Client: My target is a bacterial outer membrane lipoprotein-sorting protein: MFKFLILISTLSLTLTLVNGEEKQKLTGLDIIKKVDEANNGFKDTVSEVDMELKNRHGKVSTRSMKVKTLEVENDGDKALIIFNRPRDIKGTAFLGISHKVKQDDQWLYLPALKRVKRISSKNKSGPFLGSEFSYEDISSQEVEKYTKYKLIKEEKLNGNDMYVISSVPVDKNSGYSKQIAWVHKTEFRVERIHFYDRKKVHFKTLNNLEYKKYENKFWRPGIMHMVNLINGKETKLFWRNYKFFNDFKDRNFDKNALKRAK

The starting nanobody is: QVQLVESGGGLVQPGGSLRLSCAASRSILYAVLIGWYRQAPGKERESVASHLLYIEKNYADSVKGRFTISRDNAKNTVYLQMNSLKPEDTAVYYCTTLYSSDKEESWGQGTQVTVSS

Backbone model:
Amino acid sequence: MFKFLILISTLSLTLTLVNGEEKQKLTGLDIIKKVDEANNGFKDTVSEVDMELKNRHGKVSTRSMKVKTLEVENDGDKALIIFNRPRDIKGTAFLGISHKVKQDDQWLYLPALKRVKRISSKNKSGPFLGSEFSYEDISSQEVEKYTKYKLIKEEKLNGNDMYVISSVPVDKNSGYSKQIAWVHKTEFRVERIHFYDRKKVHFKTLNNLEYKKYENKFWRPGIMHMVNLINGKETKLFWRNYKFFNDFKDRNFDKNALKRAK
Amino acid sequence: QVQLVESGGGLVQPGGSLRLSCAASRSILYAVLIGWYRQAPGKERESVASHLLYIEKNYADSVKGRFTISRDNAKNTVYLQMNSLKPEDTAVYYCTTLYSSDKEESWGQGTQVTVSS
């Protein structure tokens, strides 16, 4: 499964509550660690995804893909995305190996060119196959990839109580100056993100909708809806038929698997 | 097969600018590669500019800094902005696209660009 931005995971250390004179409060980092903990142990997934691209004039184009993910102990996730339809993109595949600290490794297989193309980390802000999701967005979102986590307010969203958390990417190659996330107070799932570009403009918004709980623990959105406020384009991902615990191995997520995914 | 129709060519003085357009008969959103080639009289066809997967633009050394490839997916149109034109840029310019299912690039009919005093 893609861990688009719904998974600001993992580990850091951290946090100490610092001031003994005042009541103890959850910090932004504390909350993000709880989001990470809510997703720990998913092991692997496969899902079918319809990607809907809407241009500024309202015209819609659709693709279909299969998404496989693998949880890696003590590092970021691996993901394999295989496009099935339409014919124009069929056989294009993406492999991502995300990391907590070092740069992610990302590749595309291009069947028309019979070539595996590495995605340079300097280009991670680029659009993923013409969508409003970037290559950075489709990586697993590790806690270590952001800093300056701050609980900035609490408010309702769609009738639910939320923590509102700001954070700043660590990577200088990020296309974002900051993000603001809405985290469900009791389920610790991300329901909305505001993205700020390098000019500090809120230029796109992600809404995660139609969440379902799998295996008695793991929340996954049925719809991920990205709206670009500047260019008026939208991308929706419709996630179906999630299957957890498929016994996937590392060899299912390497360059050979990428080339065989056609 | 996509049909590509170039326009915007013509006669221009050295140092001038032109913008070439290429209208596609179907969506270029899914094209994995878009490009421009040119062929001068008596010469072989050469790549001028390309854009791979929205992320990688490549230019011939002779046009770097002067030419820019771009696209407007809503209009199904590919562009070549050509600045600081030189007589050596005189050629027929061809638009190309490639989709994942294609075995080879599709080509337009070409548009003439002539740079002379």

How does it sit?

Consultant: Numbering sequentially along each chain, CDR1 places R26 and Y30 against target D88. CDR2 lays L53, Y54 and I55 over a hydrophobic patch including target L108, L110, I119 and L129, while CDR3 pairs the backbone of S100 with that of target D88. All structures and outcomes here come from computation rather than measurement.

Client: I'm tempted to skip E to D at position 56. Would I miss a better binder?

Consultant: No, predicted binding is about the same. The shorter CDR2 acid keeps the salt bridge to target K117 and adds a hydrogen bond to target N123, without evident benefit. The start remains the running best.

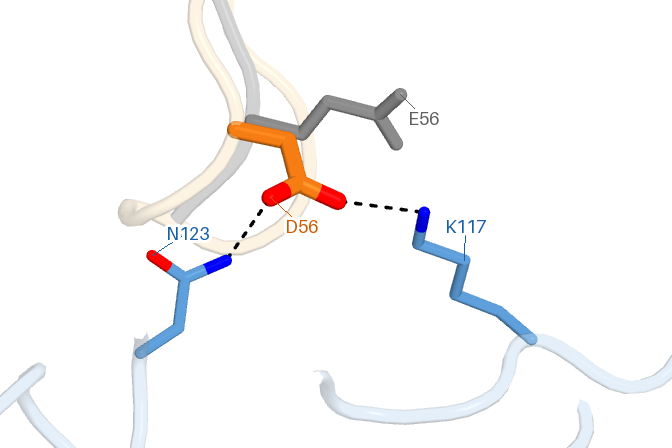
E to D at position 56 beside target K117 and N123, with the old side chain gray, the new one orange and target residues blue. Dashes in these pictures mark polar contacts in a single prediction; a bond that most other predictions lack is treated as absent in the text.

Client: True or false: L to Y at position 52, L to Q at 98 and Y to S at 99 together change binding very little.

Consultant: False; predicted binding deteriorates. Originally, binder L52 touches target K117, L98 meets target A112 and L113, and Y99 rests against target D88. Losing hydrophobic packing may hurt, but the variant has no reliable pose, and no single swap can be blamed.

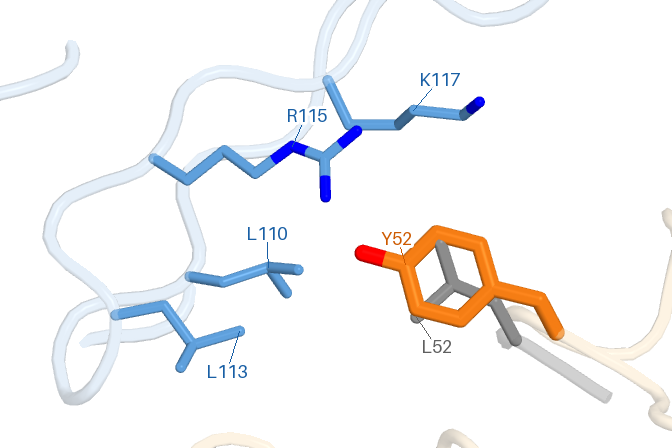
L to Y at position 52 near target L110, L113 and K117.

Client: How does a design with L to F at position 53, E to D at 56 and Y to F at 99 compare?

Consultant: It probably underperforms the running best. Binder L53 fits against target L108 and L110, where a rigid ring might be too bulky. With combined swaps and an uncertain placement, that is only a guess.

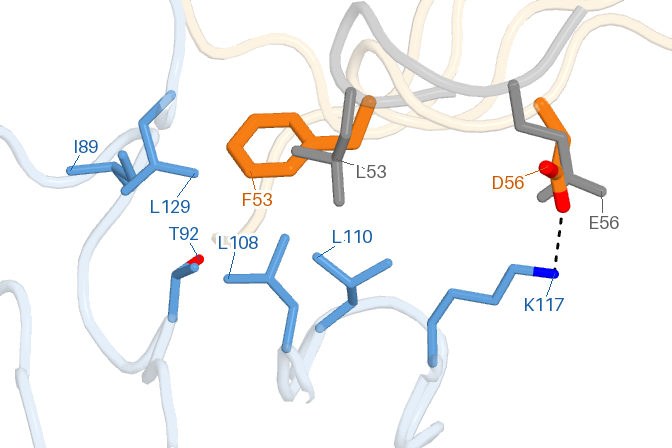
L to F at position 53 and E to D at 56 near target L108, L110 and K117.

Client: Does S to N at position 100 weaken or strengthen the association?

Consultant: It is predicted to strengthen it, and becomes the running best. Asparagine keeps serine's hydrogen bonds to target D88 and T92, adds others to the target backbone at I89, K90 and A112, and touches target P111. Its longer reach and an amide that both donates and accepts hydrogen bonds seem to suit this exposed backbone.

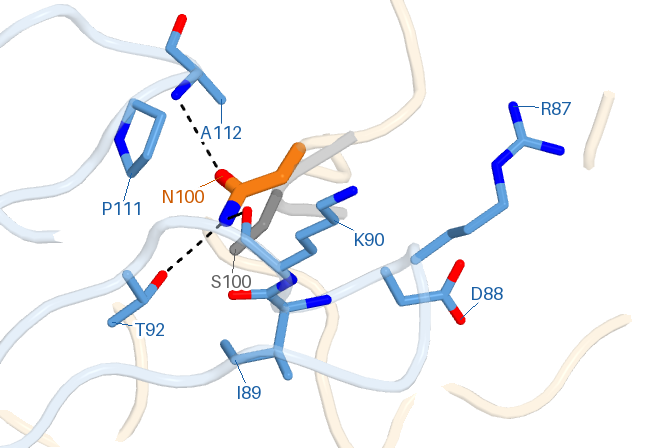
S to N at position 100 among target D88, I89, K90, T92 and A112.

Client: Would I miss an improvement by dropping N to H at position 100?

Consultant: No, drop it; modelled binding declines sharply. Histidine bonds to the target backbone at R87, D88 and K90, but loses the hydrogen bonds to target I89, T92 and A112. The ring apparently cannot reproduce the amide's geometry.

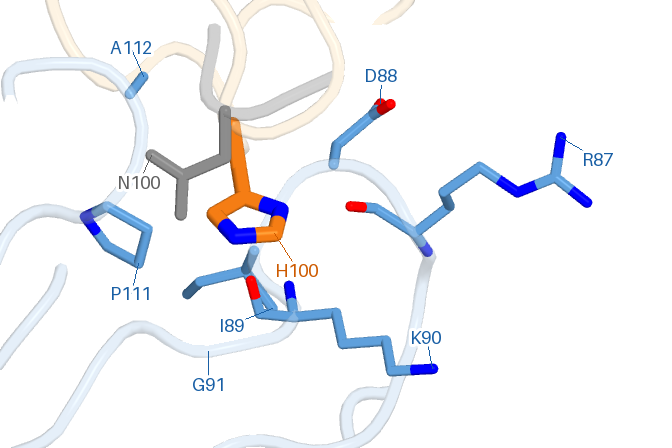
N to H at position 100 near target R87, D88, I89 and K90.

Client: True or false: L to F at position 52 makes little difference.

Consultant: False; binding is expected to worsen. In the running best, this CDR2 leucine touches target L110 and K117, whereas phenylalanine keeps only K117. A branched side chain may follow this surface better than a flat ring.

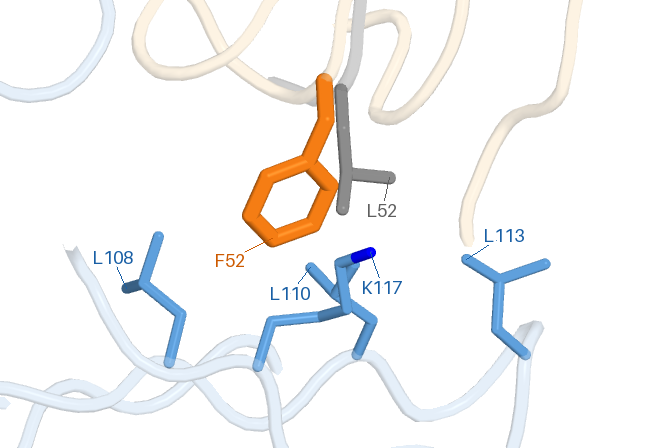
L to F at position 52 beside target L110 and K117.

Client: Evaluate I to V at position 28 with E to D at 56.

Consultant: It probably matches the running best, so neither swap is kept. Neither residue at CDR1 position 28 makes lasting contact with the target. Binder D56 again holds target K117 and adds a hydrogen bond to target N123.

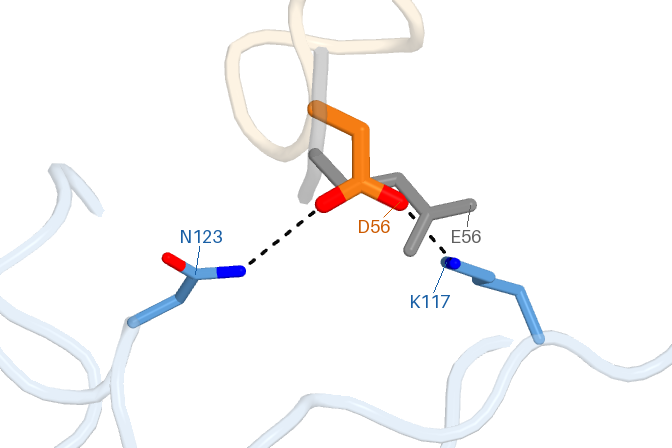
E to D at position 56 beside target K117 and N123.

Client: Does L to A at position 53 with D to E at 102 weaken or strengthen binding?

Consultant: The pair strengthens predicted binding, and both swaps carry forward. Leucine at 53 lies against target I89 and L129 in the preceding best; alanine touches target L110 instead. CDR3 position 102 has no persistent contact with either acid. A smaller side chain may let CDR2 settle more comfortably, though this design does not separate the swaps.

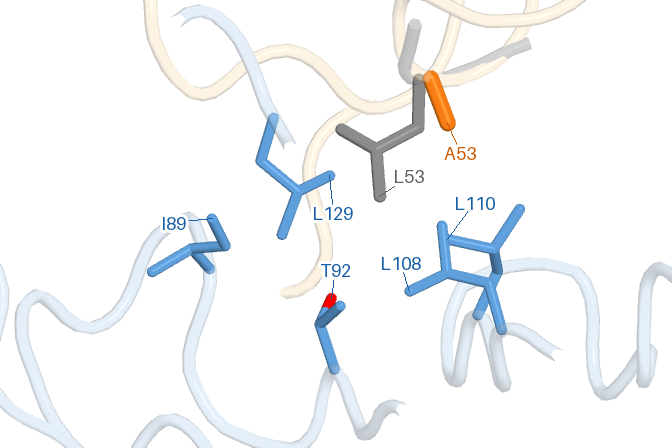
L to A at position 53 near target I89, L110 and L129.

Client: I'm inclined to leave out A to F at position 53. Would I lose a better binder?

Consultant: No, computed binding declines. Phenylalanine reaches target I89, L108 and L129 as well as L110, but binder N100 loses its packing against target I89 and its bond to the K90 backbone. Although other contacts form, the bulk may disturb the neighboring CDR3 fit.

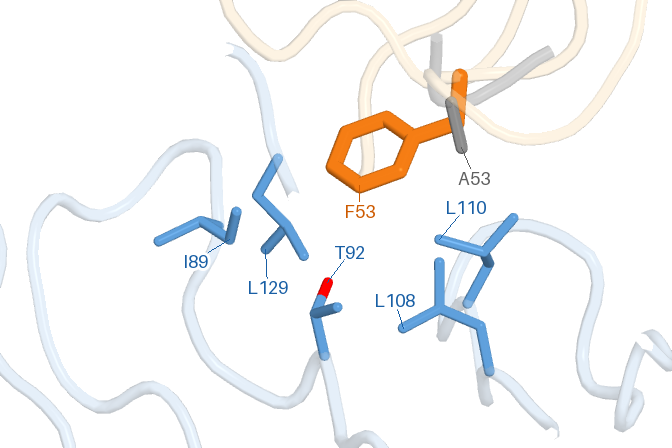
A to F at position 53 among target I89, L108, L110 and L129.

Client: True or false: on the current running best, E to D at position 56 changes little.

Consultant: False; predicted binding improves, and D56 is kept. Both acids form the salt bridge with target K117, and aspartate actually gives up some packing against it, so the contacts don't explain the gain. Since this swap is neutral in earlier designs, its value seems to depend on the surrounding sequence.

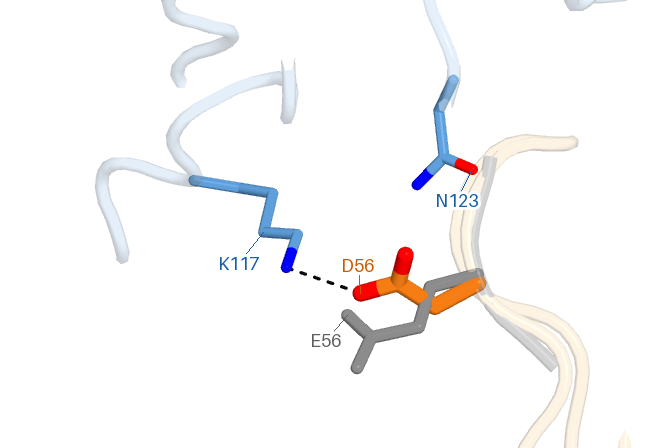
E to D at position 56 near target K117 and N123.

Client: How do you rate N to V at position 100 with S to H at 101?

Consultant: It probably falls far below the running best. Valine cannot make asparagine's side-chain hydrogen bonds, and histidine replaces a small serine that touches target R87 and bonds to target D88. Either could matter, and the variant cannot be placed with confidence.

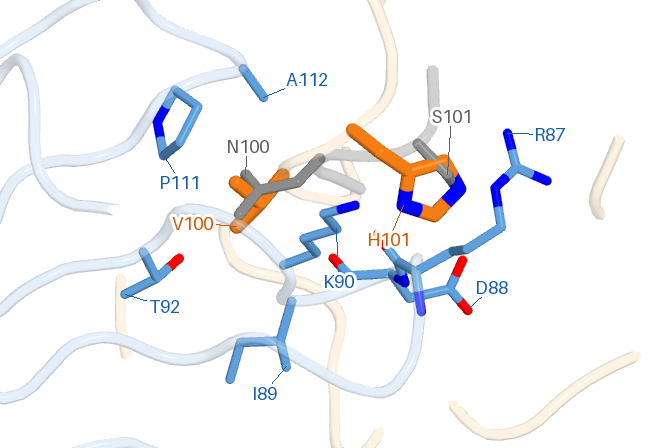
N to V at position 100 and S to H at 101, laid onto the earlier design's pose near target R87, D88 and T92.

Client: Is the association weaker or stronger with I to W at position 55 and N to S at 100?

Consultant: Much weaker, by prediction. Binder I55 rests against target I119, where tryptophan would need more room, and serine gives up the amide at 100. Both are plausible costs, but no dependable pose shows the new contacts.

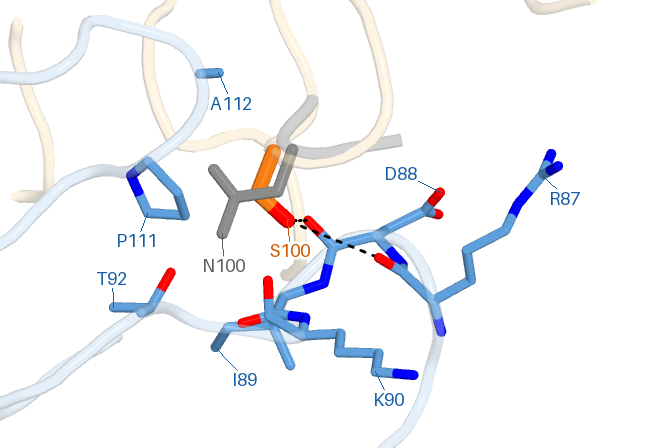
N to S at position 100 near target I89, K90, T92 and A112.

Client: Would skipping N to Y at position 100 cost me a better binder?

Consultant: No, expected binding drops steeply. Asparagine nestles between target I89, T92 and P111, a space that may be too tight for tyrosine. The variant's position on the target is unresolved.

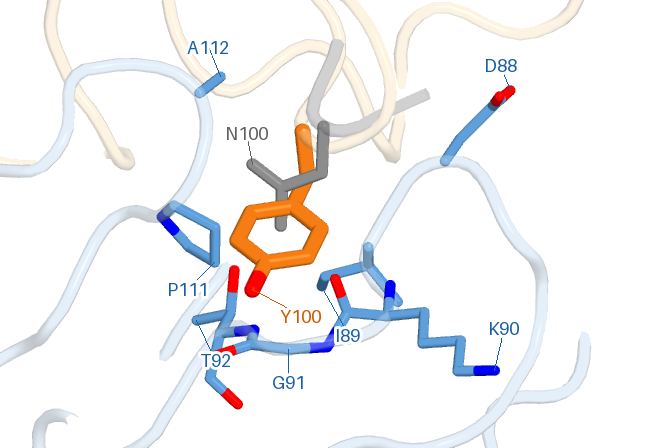
N to Y at position 100, laid onto the earlier design's pose near target I89, T92 and P111.

Client: True or false: N to A at position 100 hardly matters.

Consultant: False; modelled binding deteriorates greatly. Alanine keeps the backbone pairing with target D88 and still touches target I89 and P111, but the hydrogen bonds to target I89, K90, T92 and A112 vanish. This suggests that fitting the space is not enough without the polar group.

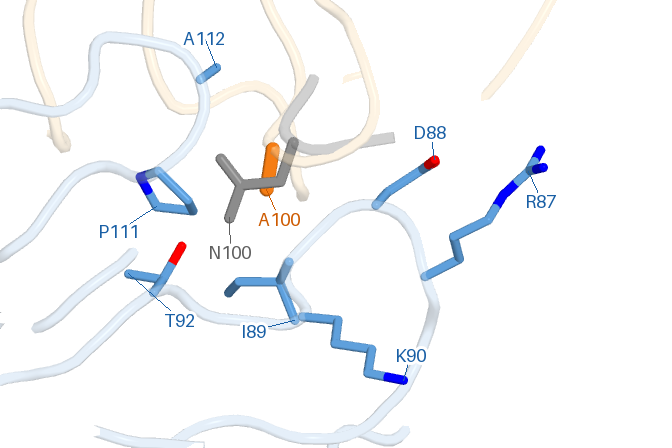
N to A at position 100 among target D88, I89, T92 and P111.

Client: Evaluate A to L at position 53, D to E at 56 and N to S at 100 together.

Consultant: The design probably underperforms by a wide margin. Leucine covers target L108, L110 and L129, and glutamate retains the salt bridge to target K117, but serine lacks asparagine's bonds to the target backbone at I89 and K90. Extra hydrophobic contact apparently fails to compensate, though each reversal may contribute.

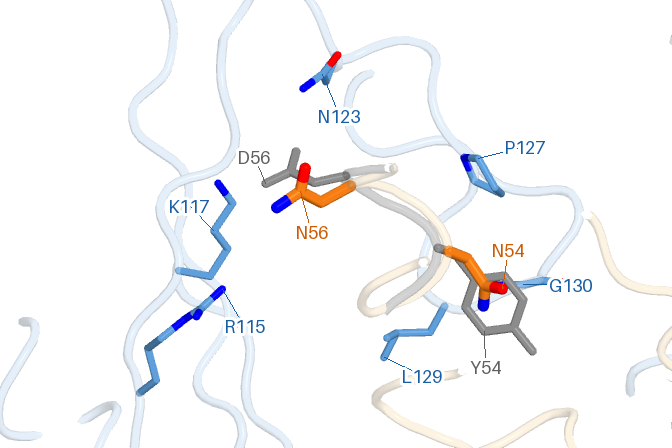
Y to N at position 54 and D to N at 56.

Client: Before we move on, does R to Y at position 26, with Y to N at 54 and D to N at 56, weaken or strengthen binding?

Consultant: It greatly weakens predicted binding. The swaps remove the charges that pair binder R26 with target D88 and binder D56 with target K117, along with the ring that covers target L129 and G130. Without a trustworthy pose or separate swaps, these losses cannot be ranked.

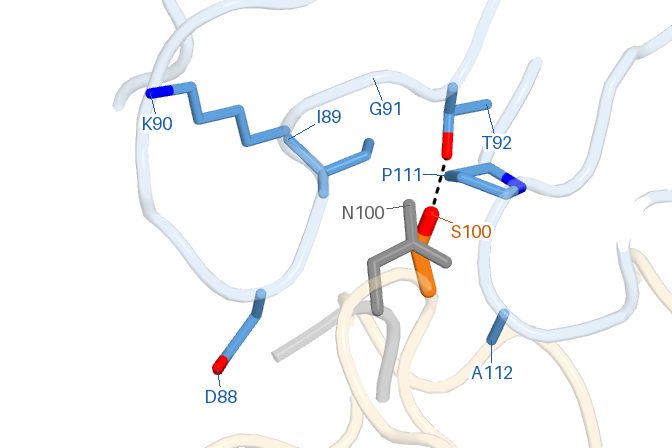
N to S at position 100 near target I89, K90 and T92.

Client: I'm tempted to drop R to N at position 26, with Y to N at 30 and Y to I at 99. Would I miss a better binder?

Consultant: Yes, keep all three; predicted binding improves. Position 26 loses its salt bridge to target D88 and has no lasting contact. Binder N30 trades tyrosine's bond to the target T62 backbone for hydrogen bonds to target R63 and D88, while binder I99 still rests against D88. The new polar contacts may outweigh the losses, but no swap earns the credit alone.

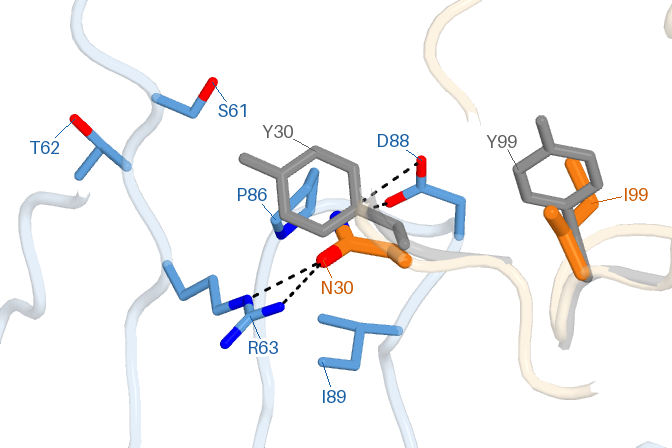
Y to N at position 30 and Y to I at 99 near target T62, R63 and D88.

Client: Which design is best overall?

Consultant: That one, which is predicted to bind far better than the start: QVQLVESGGGLVQPGGSLRLSCAASNSILNAVLIGWYRQAPGKERESVASHLAYIDKNYADSVKGRFTISRDNAKNTVYLQMNSLKPEDTAVYYCTTLINSEKEESWGQGTQVTVSS

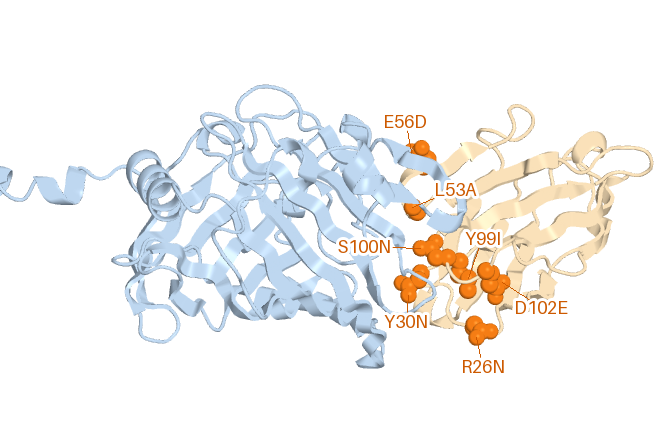
The final complex, with the target pale blue, the binder pale orange and side chains that differ from the start as orange spheres.

Client: What does this target want from a binder?

Consultant: The predictions most clearly favor asparagine at binder position 100, bonding to target T92 and the backbone from D88 to K90. Serine, alanine, histidine and tyrosine all do worse there. In CDR2, they favor leucine at 52 and a small alanine at 53 against target L110, with phenylalanine best avoided at both. An acid at 56 pairs with target K117, with aspartate preferred in the later background.

The best design also keeps hydrophobic packing from binder Y54, I55 and L98 onto target L129, I119 and L113 respectively, and places a polar N30 by target R63 and D88, though these positions are only changed in combination. Overall, the predictions favor compact side chains and well-placed hydrogen bonds over added bulk.